Minibinder design against an XRE family transcriptional regulator from Pelosinus

A lysine near the end of a short helix stood out on this site, its long, positively charged side chain set beside a pair of leucines. Another helix added valines, an aspartate and a tyrosine. The target was an XRE family transcriptional regulator from Pelosinus, possibly a single domain of it, and the binder was a three-helix protein of 65 residues.

Target sequence: MKQFGQNLQKLRTNNNMTQEDLGKLLNVSQSTIAYYESGKKQPSLETVVVIADYFRVSIDYLLDRIGSFINPALQTTGLSQENLDLLGRLNNLTDTDRKEIESYIQFKERSKK

Starting binder: SPDNTPASVYLRIRVLAREAGPENPEFQDVVRRAREAVIRSKSSEELLRTLKELERELRRLIRQQ

Predicted starting complex, target first:
Amino acid sequence: MKQFGQNLQKLRTNNNMTQEDLGKLLNVSQSTIAYYESGKKQPSLETVVVIADYFRVSIDYLLDRIGSFINPALQTTGLSQENLDLLGRLNNLTDTDRKEIESYIQFKERSKK
Amino acid sequence: SPDNTPASVYLRIRVLAREAGPENPEFQDVVRRAREAVIRSKSSEELLRTLKELERELRRLIRQQ
């Protein structure tokens, strides 16, 4: 979805980062970042979590509350069905429950390391 | 491997700092330097090396408290 890409671009530029800088963090090319920002390519859920944590925003904010059905563009970009299913399940939760799940995901990922 | 990417090391730094003392100024200084390294490093490989050094520094600081 272009909304995710627009939110990513705003976060990046507001933090004085180039597409190349963000690519270094995510270990992808500058052009891949440009594709994310234009909506031509969708990142994995893992990549979304890193982006959200780096810019200190919720996954909900970054995904714009996961539109209607995880954003139709996300379905067409080759994200795994498992990741799409997870995003859809998150979209069906209340805002409060979704935020609790997000915090738990971040905690589990940090604690594994 | 996923454990040795810039993103993975960055997230470990964030978790370590939060769990050990989210308001500790020495831990927050390491977090700040980790964020700055993303902009200052010339490549993903250089970024990875810098982040690993910062992780080691943070672990040492945590052990000293």

All structures and outcomes here were computer predictions, and none was tested in the laboratory.

In the starting model, binder helix 1 laid P6, A7, Y10 and L11 across target L25, V50, D53 and Y54, with R14 forming a salt bridge to target D53. On helix 2, R35 and V38 met target Y54, and I39 met target M17. Binder V38, I39, S41, S44 and L47 surrounded target K24. Each mutant was made from the best design so far, called the parent, and compared with it. All swaps were in the binder.

Mutant 1. L11F+R35N was predicted to weaken binding greatly, and the parent was kept. L11 had rested against target V50 and D53, while R35 had packed and hydrogen-bonded against target Y54. Phenylalanine added bulk at one contact and asparagine shortened the reach at the other. No reliable bound structure emerged, so neither explanation could be checked.

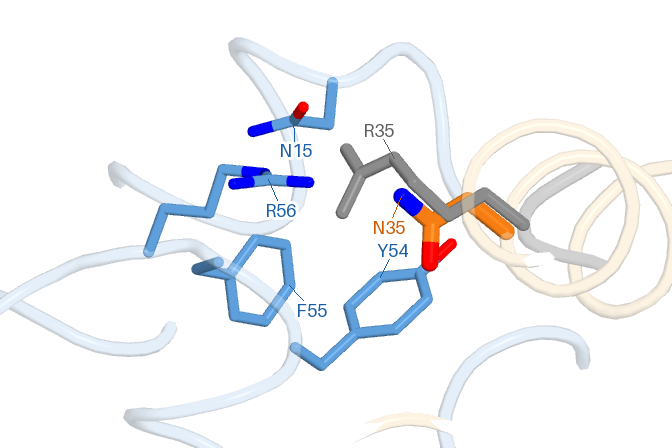
R35N near target Y54 and R56, with the old side chain gray, the new one orange and target residues blue. Here and below, any dashes link polar atoms that lie close in one sampled model; only those that persist from model to model count as bonds in the text.

Mutant 2. With A7H+S43G+R59Q, predicted affinity decreased sharply. A7 had sat against target V50, close enough to target L25 for a backbone hydrogen bond, and a histidine ring may have fitted poorly there. S43 had only grazed target K24, and R59 had no lasting contact. The mutant could not be placed with confidence and was dropped.

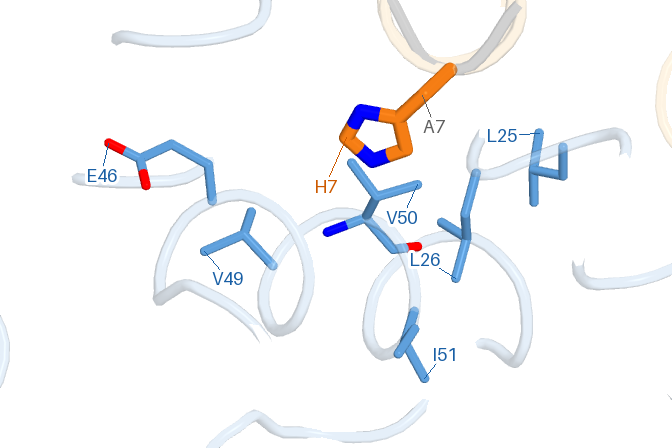
A7H overlaid on the parent's pose, near target L25, L26 and V50.

Mutant 3. R18Y+L47K was predicted to bind much worse. R18 had made no consistent contact, but L47, on helix 3, had packed against target K24. Leucine can cover the hydrocarbon stem of a lysine, whereas a second lysine brings a like charge. That repulsion was a plausible cause, although the model gave no dependable complex to confirm it.

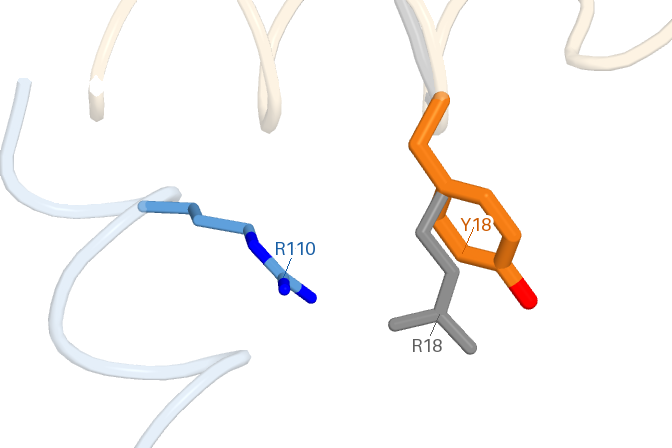
R18Y overlaid on the parent's pose, with target R110.

Mutant 4. A7P+R14M+E53V was predicted to boost binding greatly and became the parent. P7 gave up alanine's backbone hydrogen bond to target L25, but its ring packed against target L26 and N27 as well as V50. Proline is often comfortable in the first turn of a helix. M14 replaced the salt bridge to target D53 with packing, and removed a positive charge near target R56. Binder position 53 stayed off the interface. Nearby, P6 gained contact with target N27, Y10 with target V50 and L11 with target V49. Closer seating of helix 1 probably helped, though no single swap could be credited.

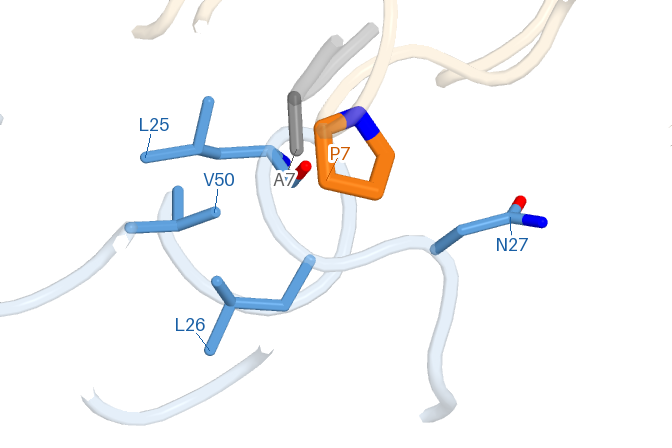
A7P beside target L25, L26, N27 and V50.

Mutant 5. P6L+L11Y+M14L was predicted to diminish binding severely, leaving mutant 4 as the parent. P6 had lain on target L25 and N27, L11 on target V49, V50 and D53, and M14 on target D53. The new arrangement was unresolved. As in mutant 1, an aromatic ring at position 11 may have crowded a surface that suited leucine.

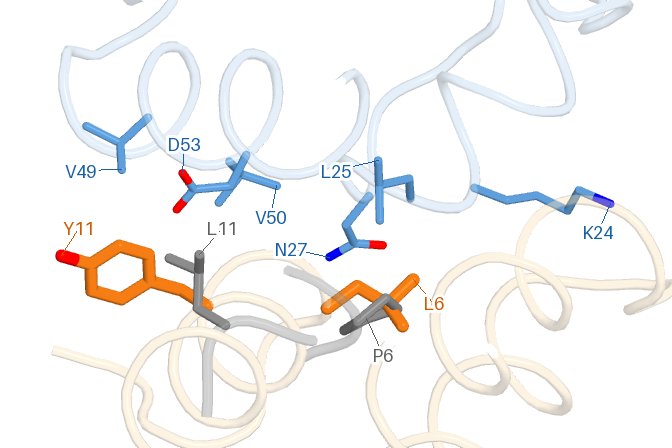
L11Y and P6L near target L25, N27, V49, V50 and D53.

Mutant 6. Predicted affinity fell steeply with R35D+I39E+K42Y, and no credible complex formed. R35 had sat near the like charge of target R56, so an acid might have seemed a natural replacement, but aspartate was probably too short to reproduce its contacts with target Y54. I39E also put a charge where isoleucine had covered target M17. K42 had merely brushed target K24.

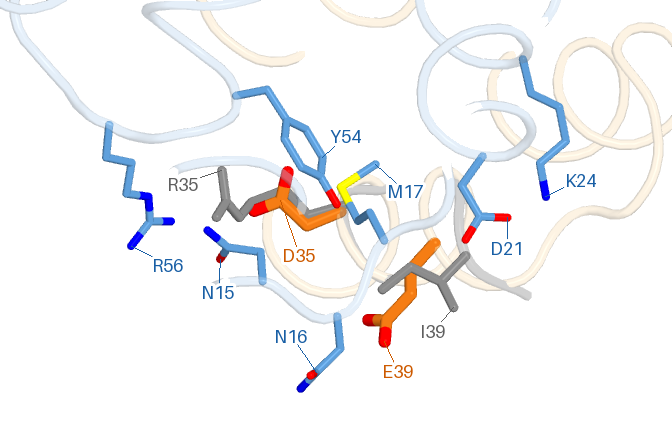
R35D and I39E overlaid on the parent's pose, near target M17, D21, Y54 and R56.

Mutant 7. M14S+Q64A was predicted to strengthen binding and was carried forward as the parent. Where methionine had packed against target D53, serine formed a hydrogen bond, a natural pairing of hydroxyl and carboxylate. The gain came even though Y10 lost its packing on target V50 and D53 and its own hydrogen bond to the latter. Position 64 had no steady contact before or after, making S14 the likelier contributor, although it was not tried alone.

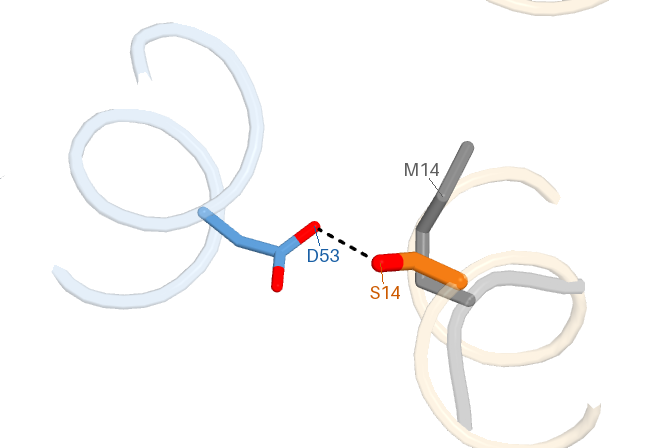
M14S beside target D53.

Mutant 8. P6D+R35N+I39W was predicted to bind far worse than the new parent. Aspartate put a charge where P6 had packed on target L25 and N27, asparagine again shortened the side chain facing target Y54, and tryptophan demanded more room than I39 had occupied at target M17. With no trustworthy model of the complex, their effects could not be separated.

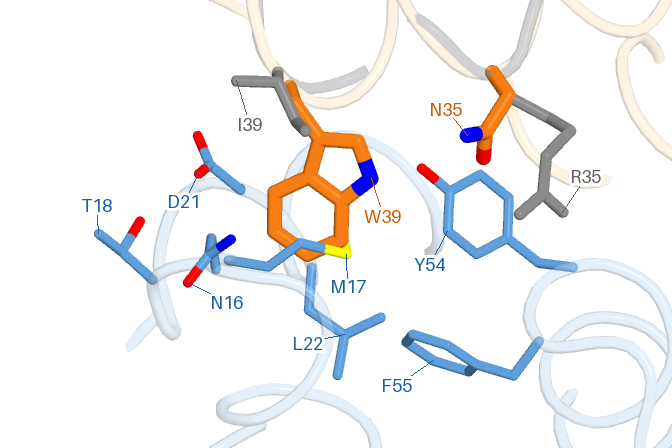
I39W and R35N overlaid on the parent's pose, near target M17, D21 and Y54.

Mutant 9. S14K+V38S brought a large decrease in predicted affinity, and the binder's position became uncertain. Lysine could in principle have paired with target D53, as S14 had, and a long cation had been tolerated there at the start. Suspicion therefore leaned toward V38S. Valine had packed between target L25 and Y54, a nonpolar spot that serine would fill poorly.

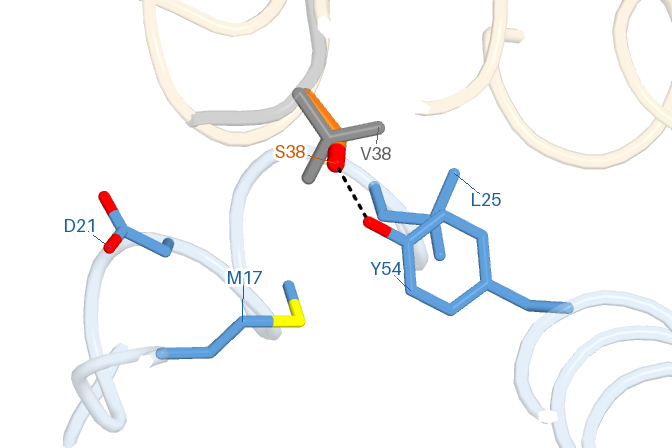
V38S near target M17, D21, L25 and Y54.

Mutant 10. S41Q+S44E+L47D was predicted to weaken binding drastically. All three original residues had met target K24: S41 through a backbone hydrogen bond, S44 by bonding to the lysine's backbone, and L47 by packing. Two added acids beside that lysine did not yield a convincing complex, suggesting that close fit mattered more here than opposite charge.

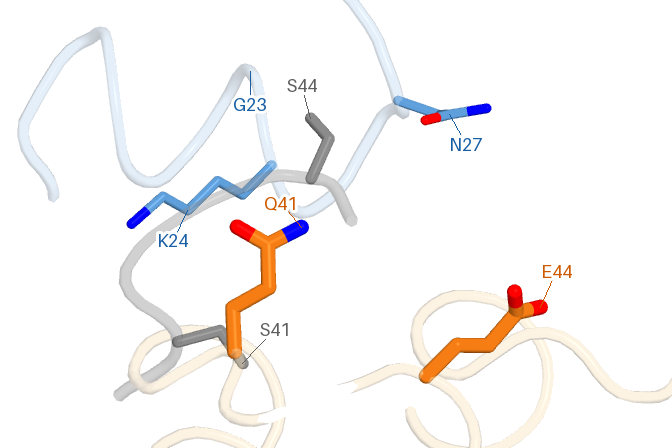
S41Q and S44E near target G23, K24 and N27.

Mutant 11. For P7Y+S43D+L47R, predicted binding was much worse and no clear binding mode remained. Tyrosine may have been too large for the place P7 had held against target L26, N27 and V50, echoing the histidine of mutant 2. Arginine also replaced the leucine on target K24 with a like charge, while S43 had offered little contact to lose.

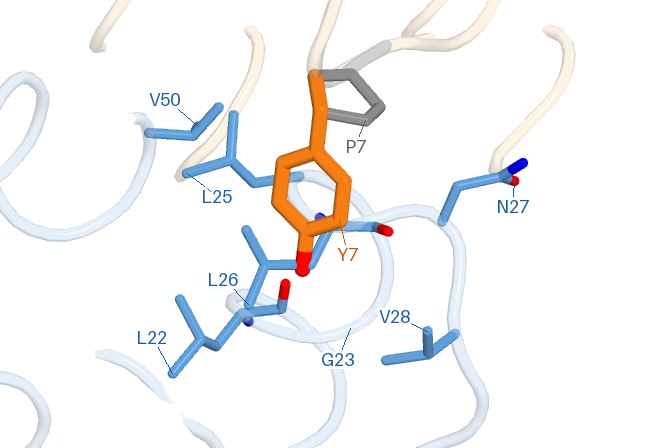
P7Y overlaid on the parent's pose, near target L26, N27 and V50.

Mutant 12. R35I+S43E was predicted to diminish binding greatly. Since S43 had hardly reached target K24, the loss of R35 was the more obvious suspect. Isoleucine was nonpolar enough for the ring of target Y54 but could make no side-chain hydrogen bond. The complex was too uncertain to show whether that was the cause.

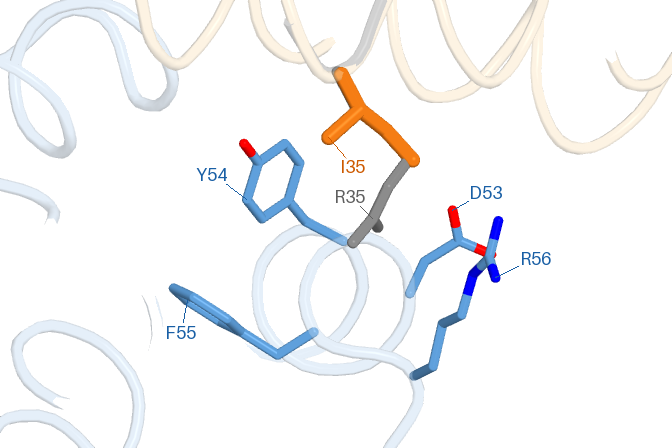
R35I overlaid on the parent's pose, near target D53, Y54 and R56.

Mutant 13. Predicted affinity dropped heavily with T5Q+R18Y+S41D, which had no well-defined placement. In this parent, unlike the starting design, R18 formed a salt bridge with target D53, and tyrosine could not replace that charge. S41D altered the loop whose backbone bonded to target K24. T5 had only skimmed target N27.

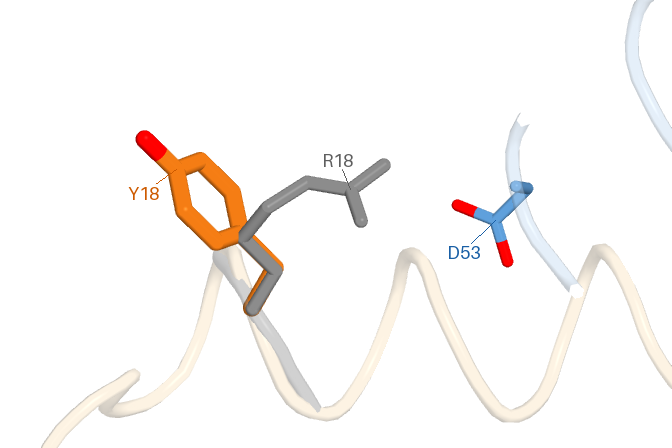
R18Y overlaid on the parent's pose, with target D53.

Mutant 14. S44A+L47R was predicted to bind far worse. Alanine lacked the hydroxyl with which S44 had bonded to the backbone of target K24, and arginine put a positive charge where L47 had packed on the same residue. The mutant did not dock reliably, consistent with a need for one or both contacts.

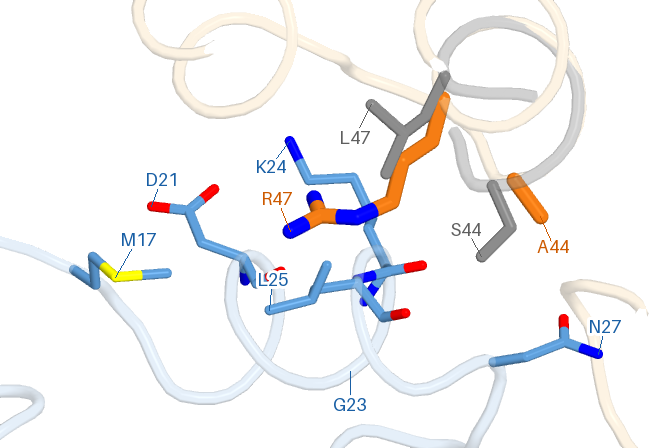
L47R and S44A overlaid on the parent's pose, near target G23, K24 and L25.

Mutant 15. P6L+R35F+S44R was predicted to weaken binding sharply. The swaps disturbed three contacts at once: P6 on target L25 and N27, R35 on target Y54, and S44 on the backbone of target K24. Replacing that small serine with a long cation beside a lysine looked unfavorable, but no usable structure was obtained to apportion the loss.

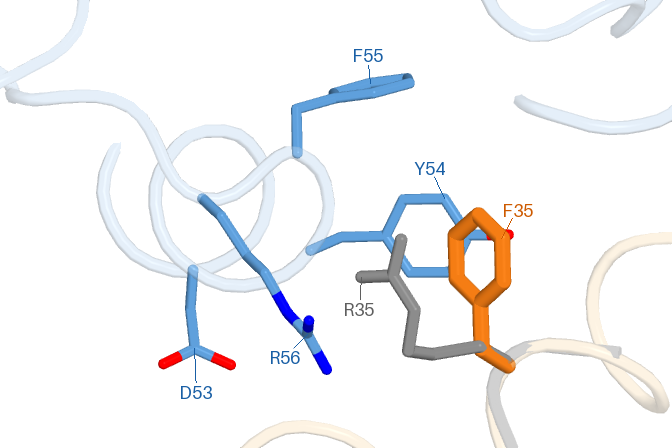
R35F overlaid on the parent's pose, near target D53, Y54 and R56.

Mutant 16. With Y10E+L47V, predicted affinity decreased greatly and the complex could not be modelled with confidence. Y10 had spread its ring across target L25 and Y54. Glutamate offered less nonpolar surface and brought a negative charge near target D53. Valine preserved the character of L47 but had less reach toward target K24.

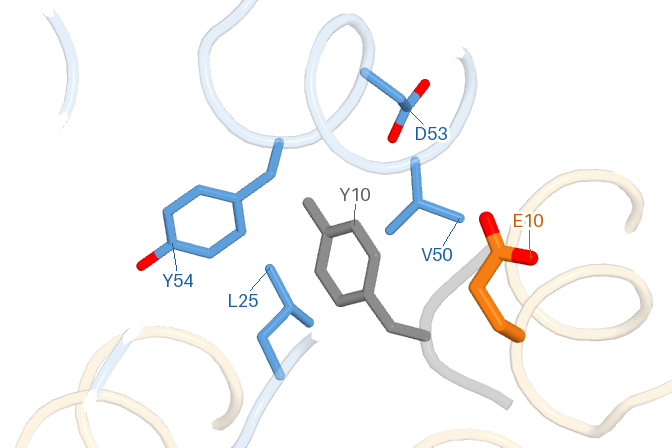
Y10E overlaid on the parent's pose, near target L25, V50, D53 and Y54.

Mutant 17. P6R+R35I+I39N was predicted to diminish binding severely. Polar side chains replaced P6 on target L25 and N27 and I39 on target M17, while isoleucine removed the side-chain hydrogen bonding of R35 to target Y54. Any of these could have explained why the binder found no settled position.

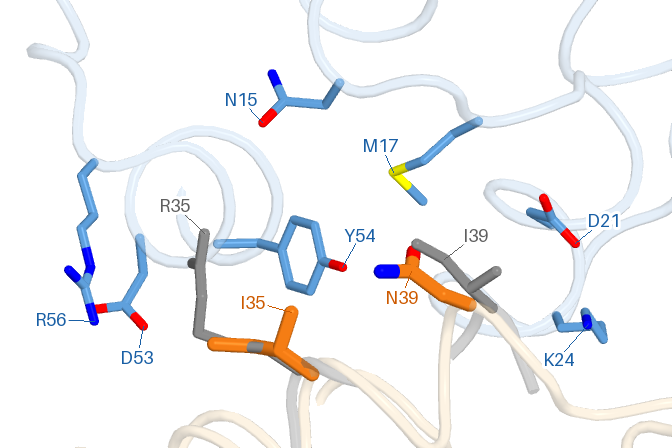
R35I and I39N overlaid on the parent's pose, near target M17, K24 and Y54.

Mutant 18. R35F+S41G was predicted to bind much worse. Phenylalanine might have stacked on target Y54, but lacked arginine's hydrogen-bonding tip. Glycine could in principle have kept the backbone bond from position 41 to target K24, though it may have loosened the loop. Neither contact could be assessed, since the modelled complex was unreliable.

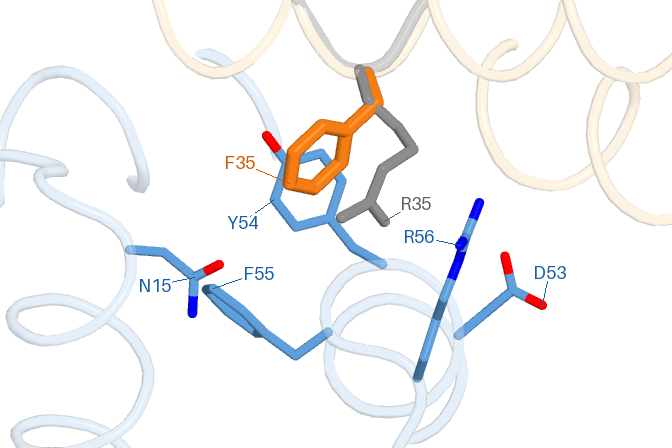
R35F overlaid on the parent's pose, near target N15, Y54 and R56.

Mutant 19. P7K+I39P+L47V was predicted to weaken binding, though more moderately, and was not kept. K7 regained the backbone hydrogen bond to target L25, bonded to target T47 and still packed on target V50, but lost proline's packing on target L26 and N27. P39 gave up the packing on target M17 and the backbone bond to target K24, and V47 only grazed that lysine. The added hydrogen bonds apparently did not offset these losses. Because this mutant kept a defined pose with L47V, Y10E became the likelier cause of the collapse in mutant 16.

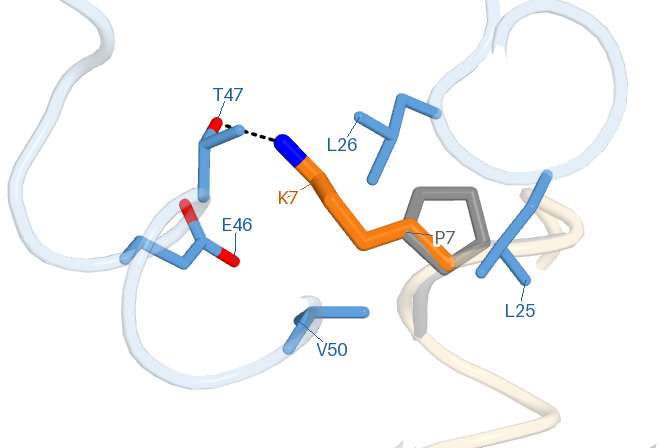
P7K near target L25, T47 and V50, with the parent overlaid on the mutant's pose.

The best design was mutant 7, which carried A7P+R14S+E53V+Q64A relative to the start. It was predicted to bind far better than the starting binder, with a confidently modelled interface.

Final binder: SPDNTPPSVYLRISVLAREAGPENPEFQDVVRRAREAVIRSKSSEELLRTLKVLERELRRLIRAQ

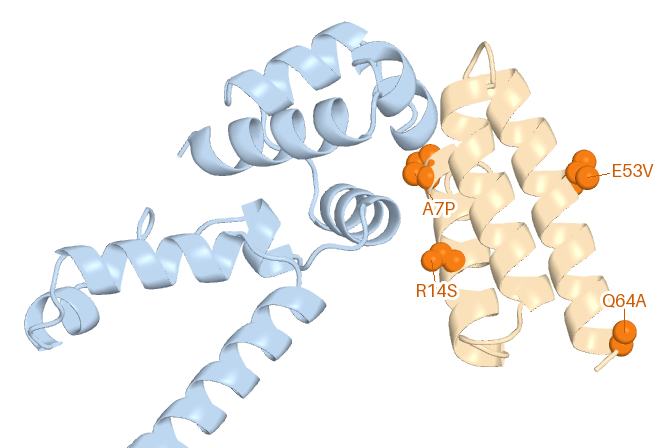
The whole final complex, with the target pale blue, the binder pale orange and side chains that differ from the start as orange spheres.

The predictions favored compact nonpolar residues at the start of binder helix 1, with P6 and P7 against target L25, L26, N27 and V50. They favored leucine at 11 on target V49 and V50, and Y10 and V38 together over target L25 and Y54. Target D53 was best served by a small hydrogen-bond donor at 14 and a salt bridge from R18. On helix 2, the preferred residues were a long, hydrogen-bonding arginine at 35 for target Y54, despite the nearby target R56, and isoleucine at 39 for target M17. Target K24 was held by backbone bonds from 38, 39 and 41, a serine at 44 and a full-length leucine at 47.

The predictions disfavored aromatic rings at 7 and 11, polar or charged replacements at 10, 38 and 39, either charge at 47, and every substitute tried for P6, R35, S41 and S44. Since each mutant combined several swaps, these preferences remained inferences about individual positions.